The surface this binder covers is a stretch of beta sheet, with small hydrophobic side chains and glycines in the middle, a pair of aspartates to one side, and a tyrosine and a lysine-bearing loop around the rim. It belongs to a YdhG-like domain-containing protein from Actinomycetes.

The target sequence: MNPEVQTLLARQSPAVAETAWRAVGLILELYPDAVVTVDGGDIGFGSGTGYRGLVFVLSPHTSWVTLGLANGATLPDPSGLLQGKGKVHRHVKLHTPSDVDRPALRAVMGEALARQA

The starting design, a helical minibinder of 79 residues: MTAAEDLAERARLIREILEVEGDPGDPMVAFFARRAIRRVAEKHRDSGYKEEIERVAEEAPDNAEELLELMEETARRLE

Backbone model:
């Protein structure tokens, strides 16, 4: 596992770290070839290290983890999971590992990845 | 290019990205901005300003507009 990810998540509360690790696991299951970038308090997942190739960002906070989805404004979201007010991207707040396990979340993440390719 | 000039140029480019996105609270744009700041710090590691520039990325709120304001302020101070 990427040692920078381990260092970042070790700084989080146990609850936030558990949620974040579950989200990392799901991302890498869907996107095994992701270039993983740890920068400050965030983890980027993309085809490279640049903005255009970025697909997901995980941002731990005090009591939740934010999952950013590239080009999320264009994604079908029948379950109403996506948040954000911008023209391009969306995000989801993940409070617990069970929020990561939602099939609707996996579906929108898969679509985000497919459209980036 | 000096550290100040590089930081100002990065801020200009990130403002263009933010204008397209529109939401300064978006985690994708904020991540890219922090990464750009850290890249400037590393590129100019021998300038004597590396740690000051890195602190901009570390201490800024999760808001791209506020990050940009700090980048611009820091660039002016380093001139």
């Amino acid at each position: 596992m990427n040692p920078e990810v381990q260092t970042l998540l070790a700084r989080q509360s146990p609850a936030v770290a558990e949620t974040a690790w579950r989200a990392v696991g799901l991302i890498l299951e869907l996107y095994p070839d992701a270039v993983v970038t740890v920068d400050g308090g965030d983890i980027g997942f993309g085809s490279g290290t640049g903005y255009r190739g970025l697909v997901f960002v995980l941002s731990p906070h005090t009591s939740w983890v934010t999952l950013g989805l590239a080009n999320g404004a264009t994604l079908p979201d029948p379950s109403g999971l996506l948040q954000g007010k911008g023209k391009v991207h969306r995000h989801v707040k993940l409070h617990t590992p069970s929020d990561v396990d939602r099939p609707a979340l996996r579906a929108v993440m898969g679509e985000a990845l497919a459209r980036q390719a | 290019m000096t550290a100040a000039e590089d930081l100002a140029e990065r801020a200009r480019l990130i403002r263009e990205i933010l204008e397209v996105e529109g939401d300064p609270g978006d985690p994708m744009v904020a991540f890219f901005a922090r990464r750009a700041i850290r890249r400037v710090a590393e590129k100019h590691r021998d300038s004597g300003y590396k740690e000051e520039i890195e602190r901009v990325a570390e201490e800024a709120p999760d808001n791209a507009e506020e990050l940009l304001e700090l980048m611009e302020e820091t660039a002016r101070r380093l001139e």

Every structure and outcome here is computed, so read each as a model's plausible guess rather than a measurement.

The binder lays its second helix across the sheet, while its first helix reaches the target's Tyr51 and the loop around Lys87. Each candidate adds mutations to the running best binder and is compared with it.

What happens with tryptophan in place of Glu19 and arginine in place of Pro27? The pair is predicted to destabilize the complex. Pro27 rests against target Thr66 and His91, whereas arginine forms a salt bridge with target Asp42 and hydrogen bonds to the backbone of Gly41 and Pro60. The tryptophan finds no lasting partner. The binder shifts and its Glu21 loses backbone hydrogen bonds to the target loop, which may outweigh the new bonds.

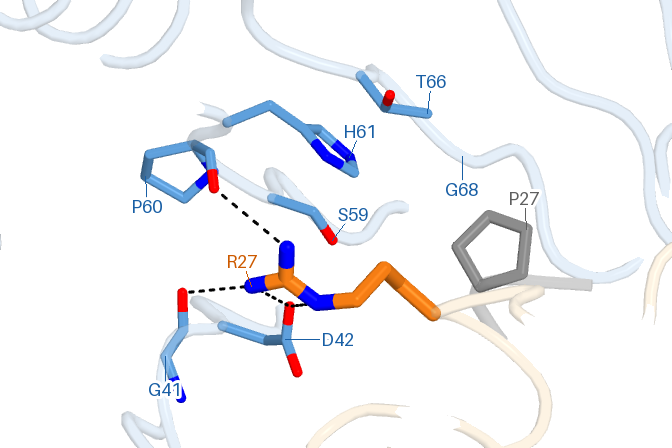
Arginine (orange) in place of Pro27 (gray), with target residues in blue, including Gly41, Asp42, Pro60 and Thr66. In every panel, a dashed line is a polar contact in that particular model; the discussion ignores those that don't recur across predictions.

How about arginine in place of Glu65 and methionine in place of Leu67? These mutations are predicted to stabilize the complex, and the candidate becomes the running best. Both lie in the fourth helix and make no steady target contact before or after. Binder Phe31 picks up target Ile43, but the contacts do not really explain the gain.

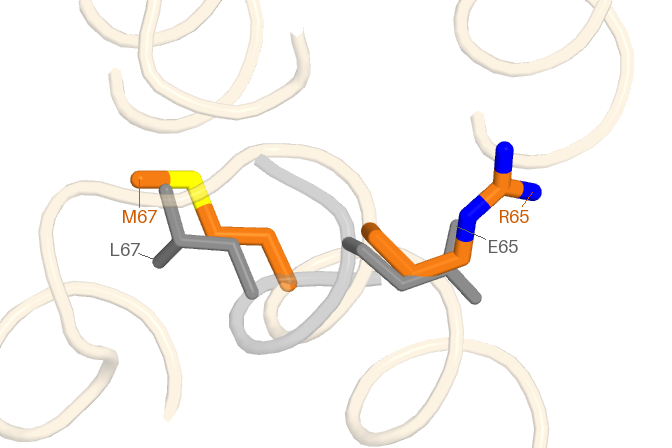
Arginine in place of Glu65 and methionine in place of Leu67, with no target residue near enough to draw.

What do histidine in place of Glu21 and isoleucine in place of Phe31 do? They are predicted to destabilize the complex greatly. Histidine keeps the glutamate's hydrogen bonds to the target loop. Isoleucine, however, gives up the phenyl ring's contacts with target Thr37, Asp39, Ile43, Gly44 and Leu54. That makes it the likelier culprit, though the mutations are not tested separately.

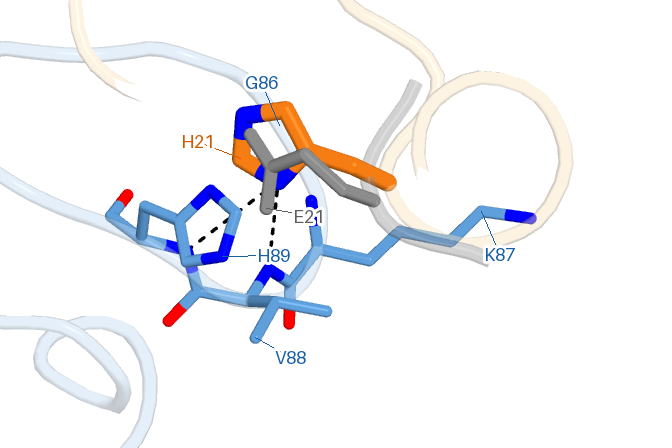
Histidine in place of Glu21, beside target Gly86, Lys87, Val88 and His89.

And tryptophan in place of Asp23 with serine in place of Asp26? A large destabilization is predicted. These aspartates, in the loop before the binder's second helix, touch target Lys85 and His89 respectively. They may offer favorable charge or shape the loop, but the mutant cannot be placed reliably on the target, so the cause stays open.

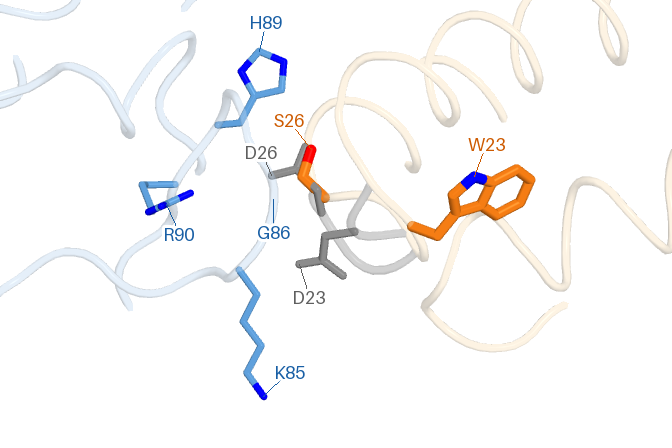
Tryptophan in place of Asp23 and serine in place of Asp26, near target Lys85, Gly86, His89 and Arg90.

What does leucine in place of Pro27 do? It is predicted to stabilize the complex and joins the running best. Proline by now touches only target His91, while leucine settles against Val57, Ser59 and Thr66. A medium-sized nonpolar side chain seems to fit this patch of sheet, where the earlier arginine reached for polar partners.

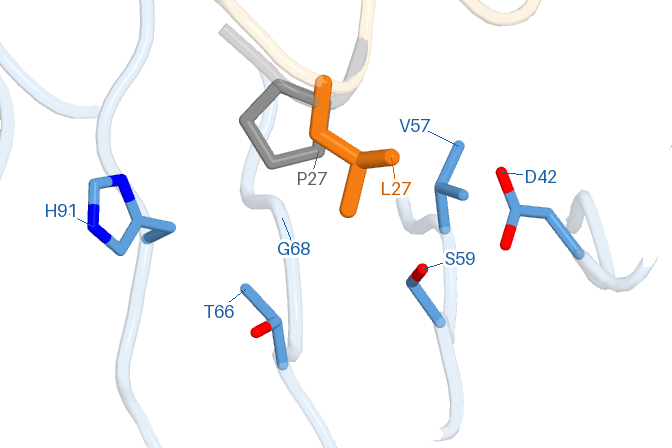
Leucine in place of Pro27, with target residues including Val57, Ser59, Thr66 and His91.

What follows from isoleucine in place of Met28 and glutamate in place of Arg35? The prediction is a strongly destabilized complex, with no dependable binding arrangement. Met28 nestles among target residues including Leu54, Val57 and Ala70, and Arg35 lies against target Thr37 and Asp39. Glutamate would put a negative charge beside that aspartate, though this candidate alone cannot separate repulsion from lost packing.

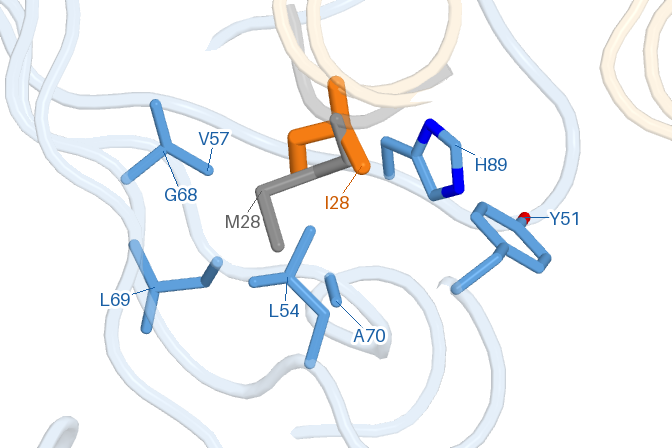
Isoleucine in place of Met28, with target residues including Leu54, Val57, Ala70 and His89.

How does the binder fare with methionine in place of Phe31 and leucine in place of Arg38? This pair is predicted to destabilize the complex severely. It removes both the ring covering the sheet and a salt bridge to target Asp39. Either loss could matter, and the new placement is too uncertain to interpret.

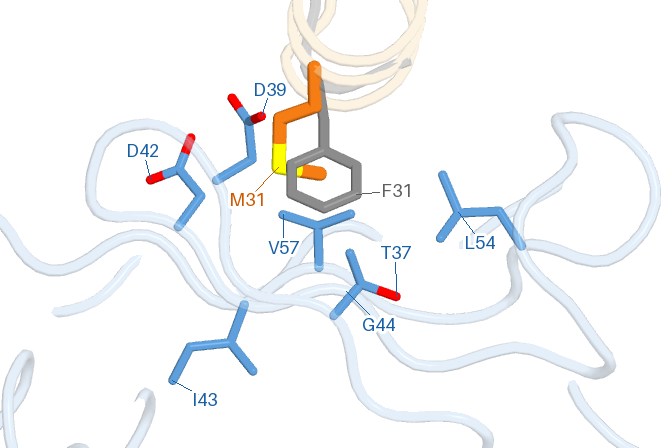
Methionine in place of Phe31, overlaid on the earlier design's pose, near target Thr37, Gly44, Leu54 and Val57.

What about asparagine in place of Asp23 and tryptophan in place of Arg34? Together they are predicted to destabilize the complex by a wide margin. Arg34 forms salt bridges with target Asp39 and Asp42, while tryptophan merely leans on Asp39 and Gly40. Asparagine touches target Gly86 instead of Lys85. Each mutation removes a charge that complements the target, a plausible reason for the result.

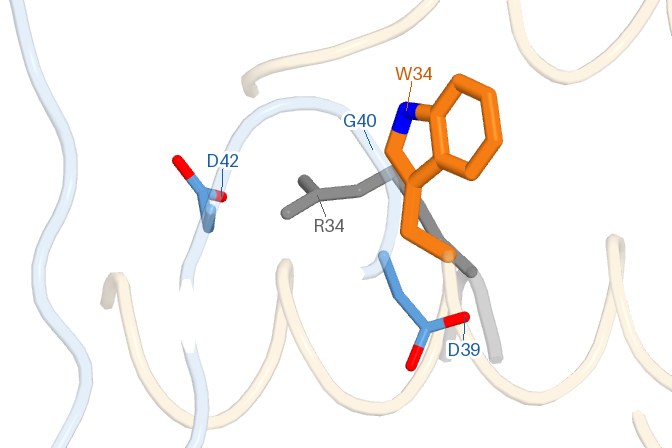
Tryptophan in place of Arg34, beside target Asp39, Gly40 and Asp42.

What is the effect of alanine in place of Phe31? This single mutation is predicted to destabilize the complex greatly. Of the ring's broad footprint, only the contact with target Val57 survives. Target Gly44 has no side chain and probably leaves a hollow that a flat ring fills well, which also fits the isoleucine and methionine candidates.

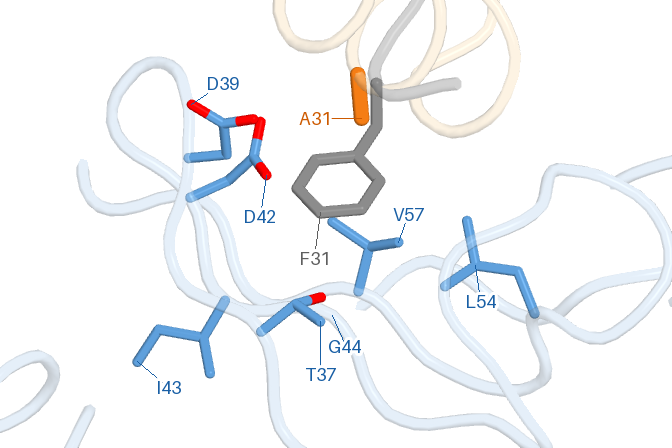
Alanine in place of Phe31, with target residues including Thr37, Gly44, Leu54 and Val57.

Does aspartate in place of Phe32 make a difference? It is predicted to destabilize the complex. Phenylalanine sits against target Gly50 and Tyr51. Aspartate still touches the tyrosine and adds a hydrogen bond to its backbone, but that apparently does not repay the lost nonpolar surface and the cost of partly burying a charge.

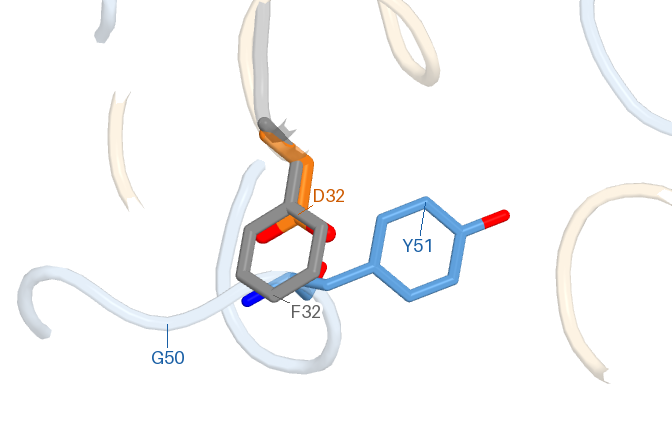
Aspartate in place of Phe32, next to target Gly50 and Tyr51.

What about alanine in place of Leu70? Predicted stability stays about the same, and the mutation is not kept. Neither side chain at this fourth-helix position engages the target.

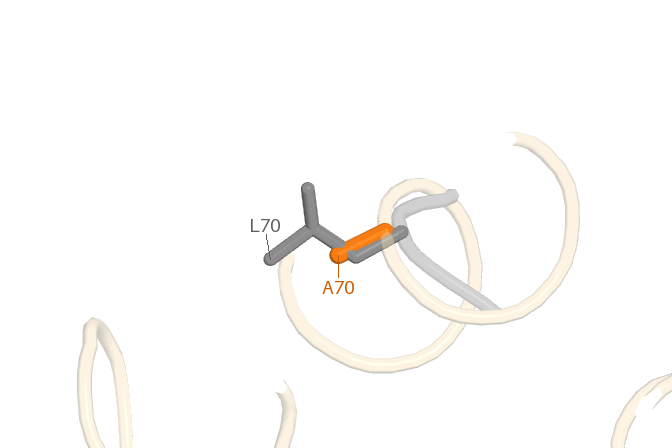
Alanine in place of Leu70, with no target residue close enough to show.

How do glutamate in place of Arg12 and glutamine in place of Glu79 play out? They are predicted to destabilize the complex. One is in the first helix and the other ends the chain. Neither position holds a target contact before or after, so the interface offers no explanation.

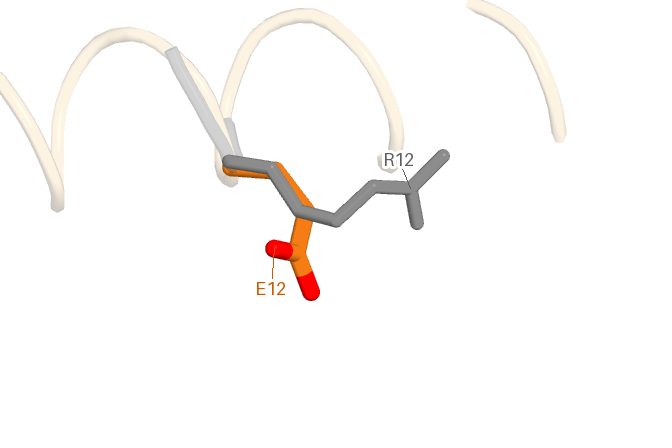
Glutamate in place of Arg12, with no target residue in range.

What comes of isoleucine in place of Met28 and leucine in place of Arg35? The combination is predicted to stabilize the complex and becomes the running best. Isoleucine covers less than methionine but retains target Val57, Gly68, Leu69, Ala70 and His89. Leucine keeps the contacts with target Thr37 and Asp39, and binder Arg39 now touches target Thr49. This candidate differs from the earlier isoleucine and glutamate pair only at position 35, so glutamate accounts for the gap between them, probably by repelling Asp39. Which mutation supplies the present gain is unresolved.

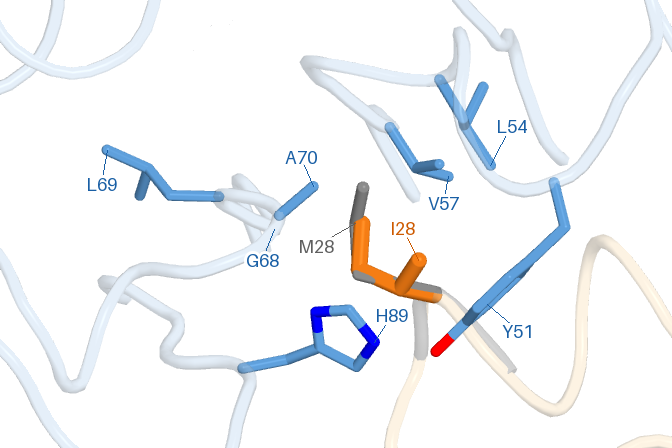
Isoleucine in place of Met28, among target residues including Val57, Gly68, Leu69, Ala70 and His89.

How does alanine in place of Leu70 behave in this new background? Again the complex is predicted to be about as stable, with no steady target contact from either residue. Leucine stays.

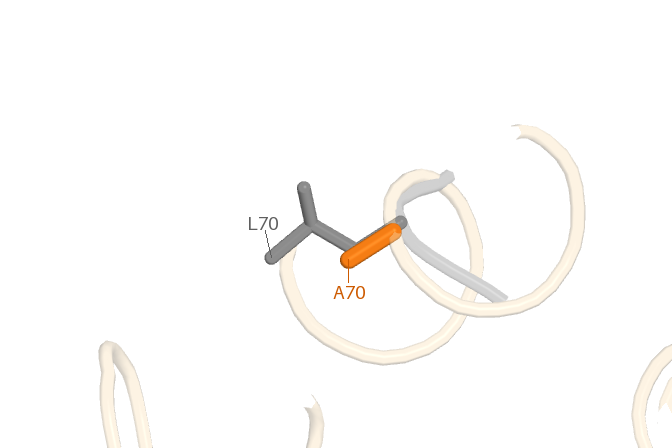
Alanine in place of Leu70, with no target residue near enough to appear.

What do valine in place of Ala30 and valine in place of Pro61 bring? Predicted stability is essentially unchanged, and neither is carried forward. Both positions remain out of steady contact with the target. Binder Arg34 loses its salt bridge to target Asp42, hinting that this particular link is dispensable.

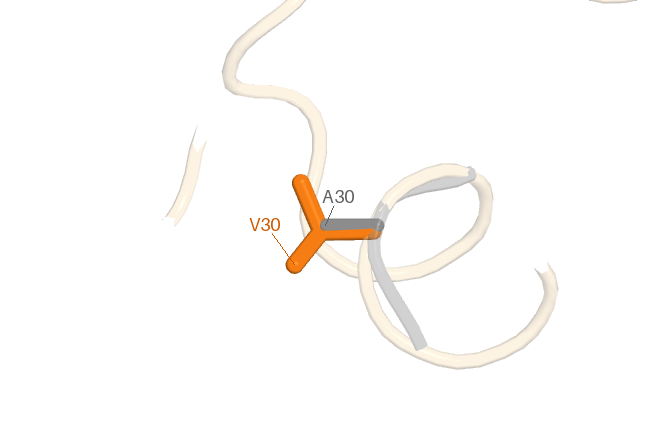
Valine in place of Ala30, with no target residue close enough to draw.

And alanine in place of both Glu21 and Ile28? These mutations are predicted to destabilize the complex sharply, leaving no trustworthy placement. They trim away the side chain that hydrogen bonds to the target loop and the one covering target Gly68 through Ala70. Both losses could contribute.

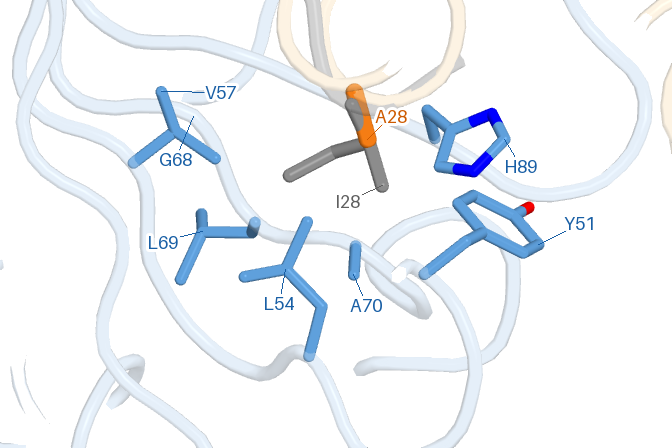
Alanine in place of Ile28, with target residues including Val57, Gly68, Ala70 and His89.

What happens with leucine in place of Ile17 and methionine in place of Glu21? A large destabilization is predicted. Leucine touches target Tyr51, as isoleucine does. Methionine preserves the main-chain hydrogen bond with target Lys87 but loses those to the backbone of Val88 and His89. The missing polar side chain is the more visible explanation, although the leucine may share responsibility.

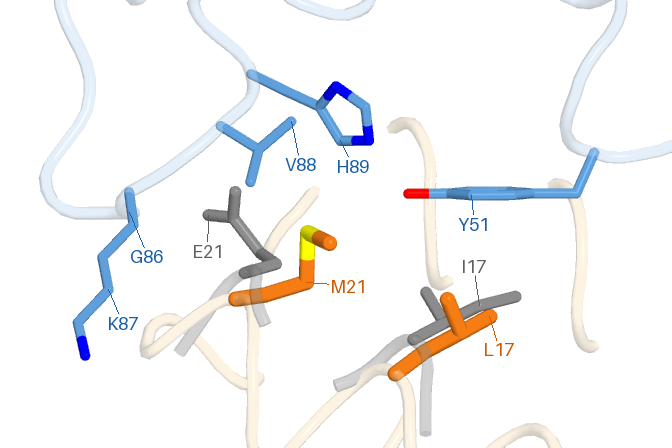
Leucine in place of Ile17 and methionine in place of Glu21, with target Tyr51 and Gly86 through His89.

How does the complex respond to aspartate in place of Asn63? It is predicted to be about as stable as before, so the running best keeps its asparagine. This position lies in a binder loop where neither side chain makes lasting contact with the target, which may be why the added negative charge matters so little.

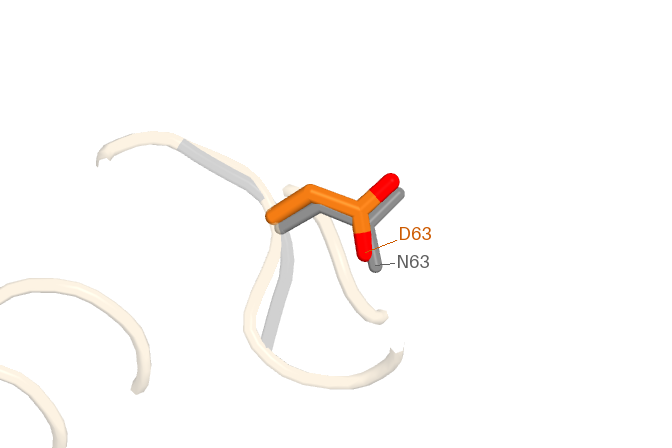
Aspartate in place of Asn63, with no target residue near enough to show.

The best design overall carries leucine in place of Pro27, isoleucine in place of Met28, leucine in place of Arg35, arginine in place of Glu65 and methionine in place of Leu67. Its complex is predicted to be far more stable than the starting one, with a confidently modelled interface.

Its sequence: MTAAEDLAERARLIREILEVEGDPGDLIVAFFARLAIRRVAEKHRDSGYKEEIERVAEEAPDNAREMLELMEETARRLE

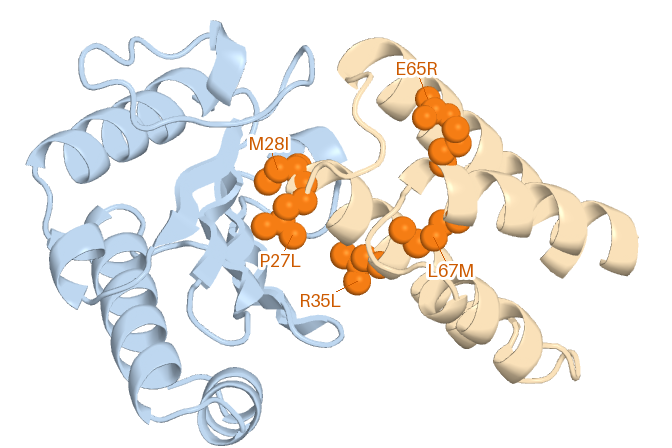
The whole final complex, with the target pale blue, the binder pale orange and the side chains that differ from the start as orange spheres.

For this target, the predictions favor a helix that presents a nonpolar face to the sheet. On the binder, that means a broad aromatic ring at 31, leucine at 27, isoleucine or methionine at 28, and phenylalanine at 32 against target Tyr51. Position 35 accommodates leucine or arginine.

The evidence for the polar rim comes from paired mutations and is less certain. It favors a hydrogen-bonding glutamate at binder position 21, aspartates at 23 and 26, and arginines at 34 and 38 facing the acidic patch around target Asp39. The changes to avoid, by these predictions, are shrinking the ring at 31, putting an acidic side chain at 32 or 35, and probably placing arginine at 27 or a nonpolar side chain at 21.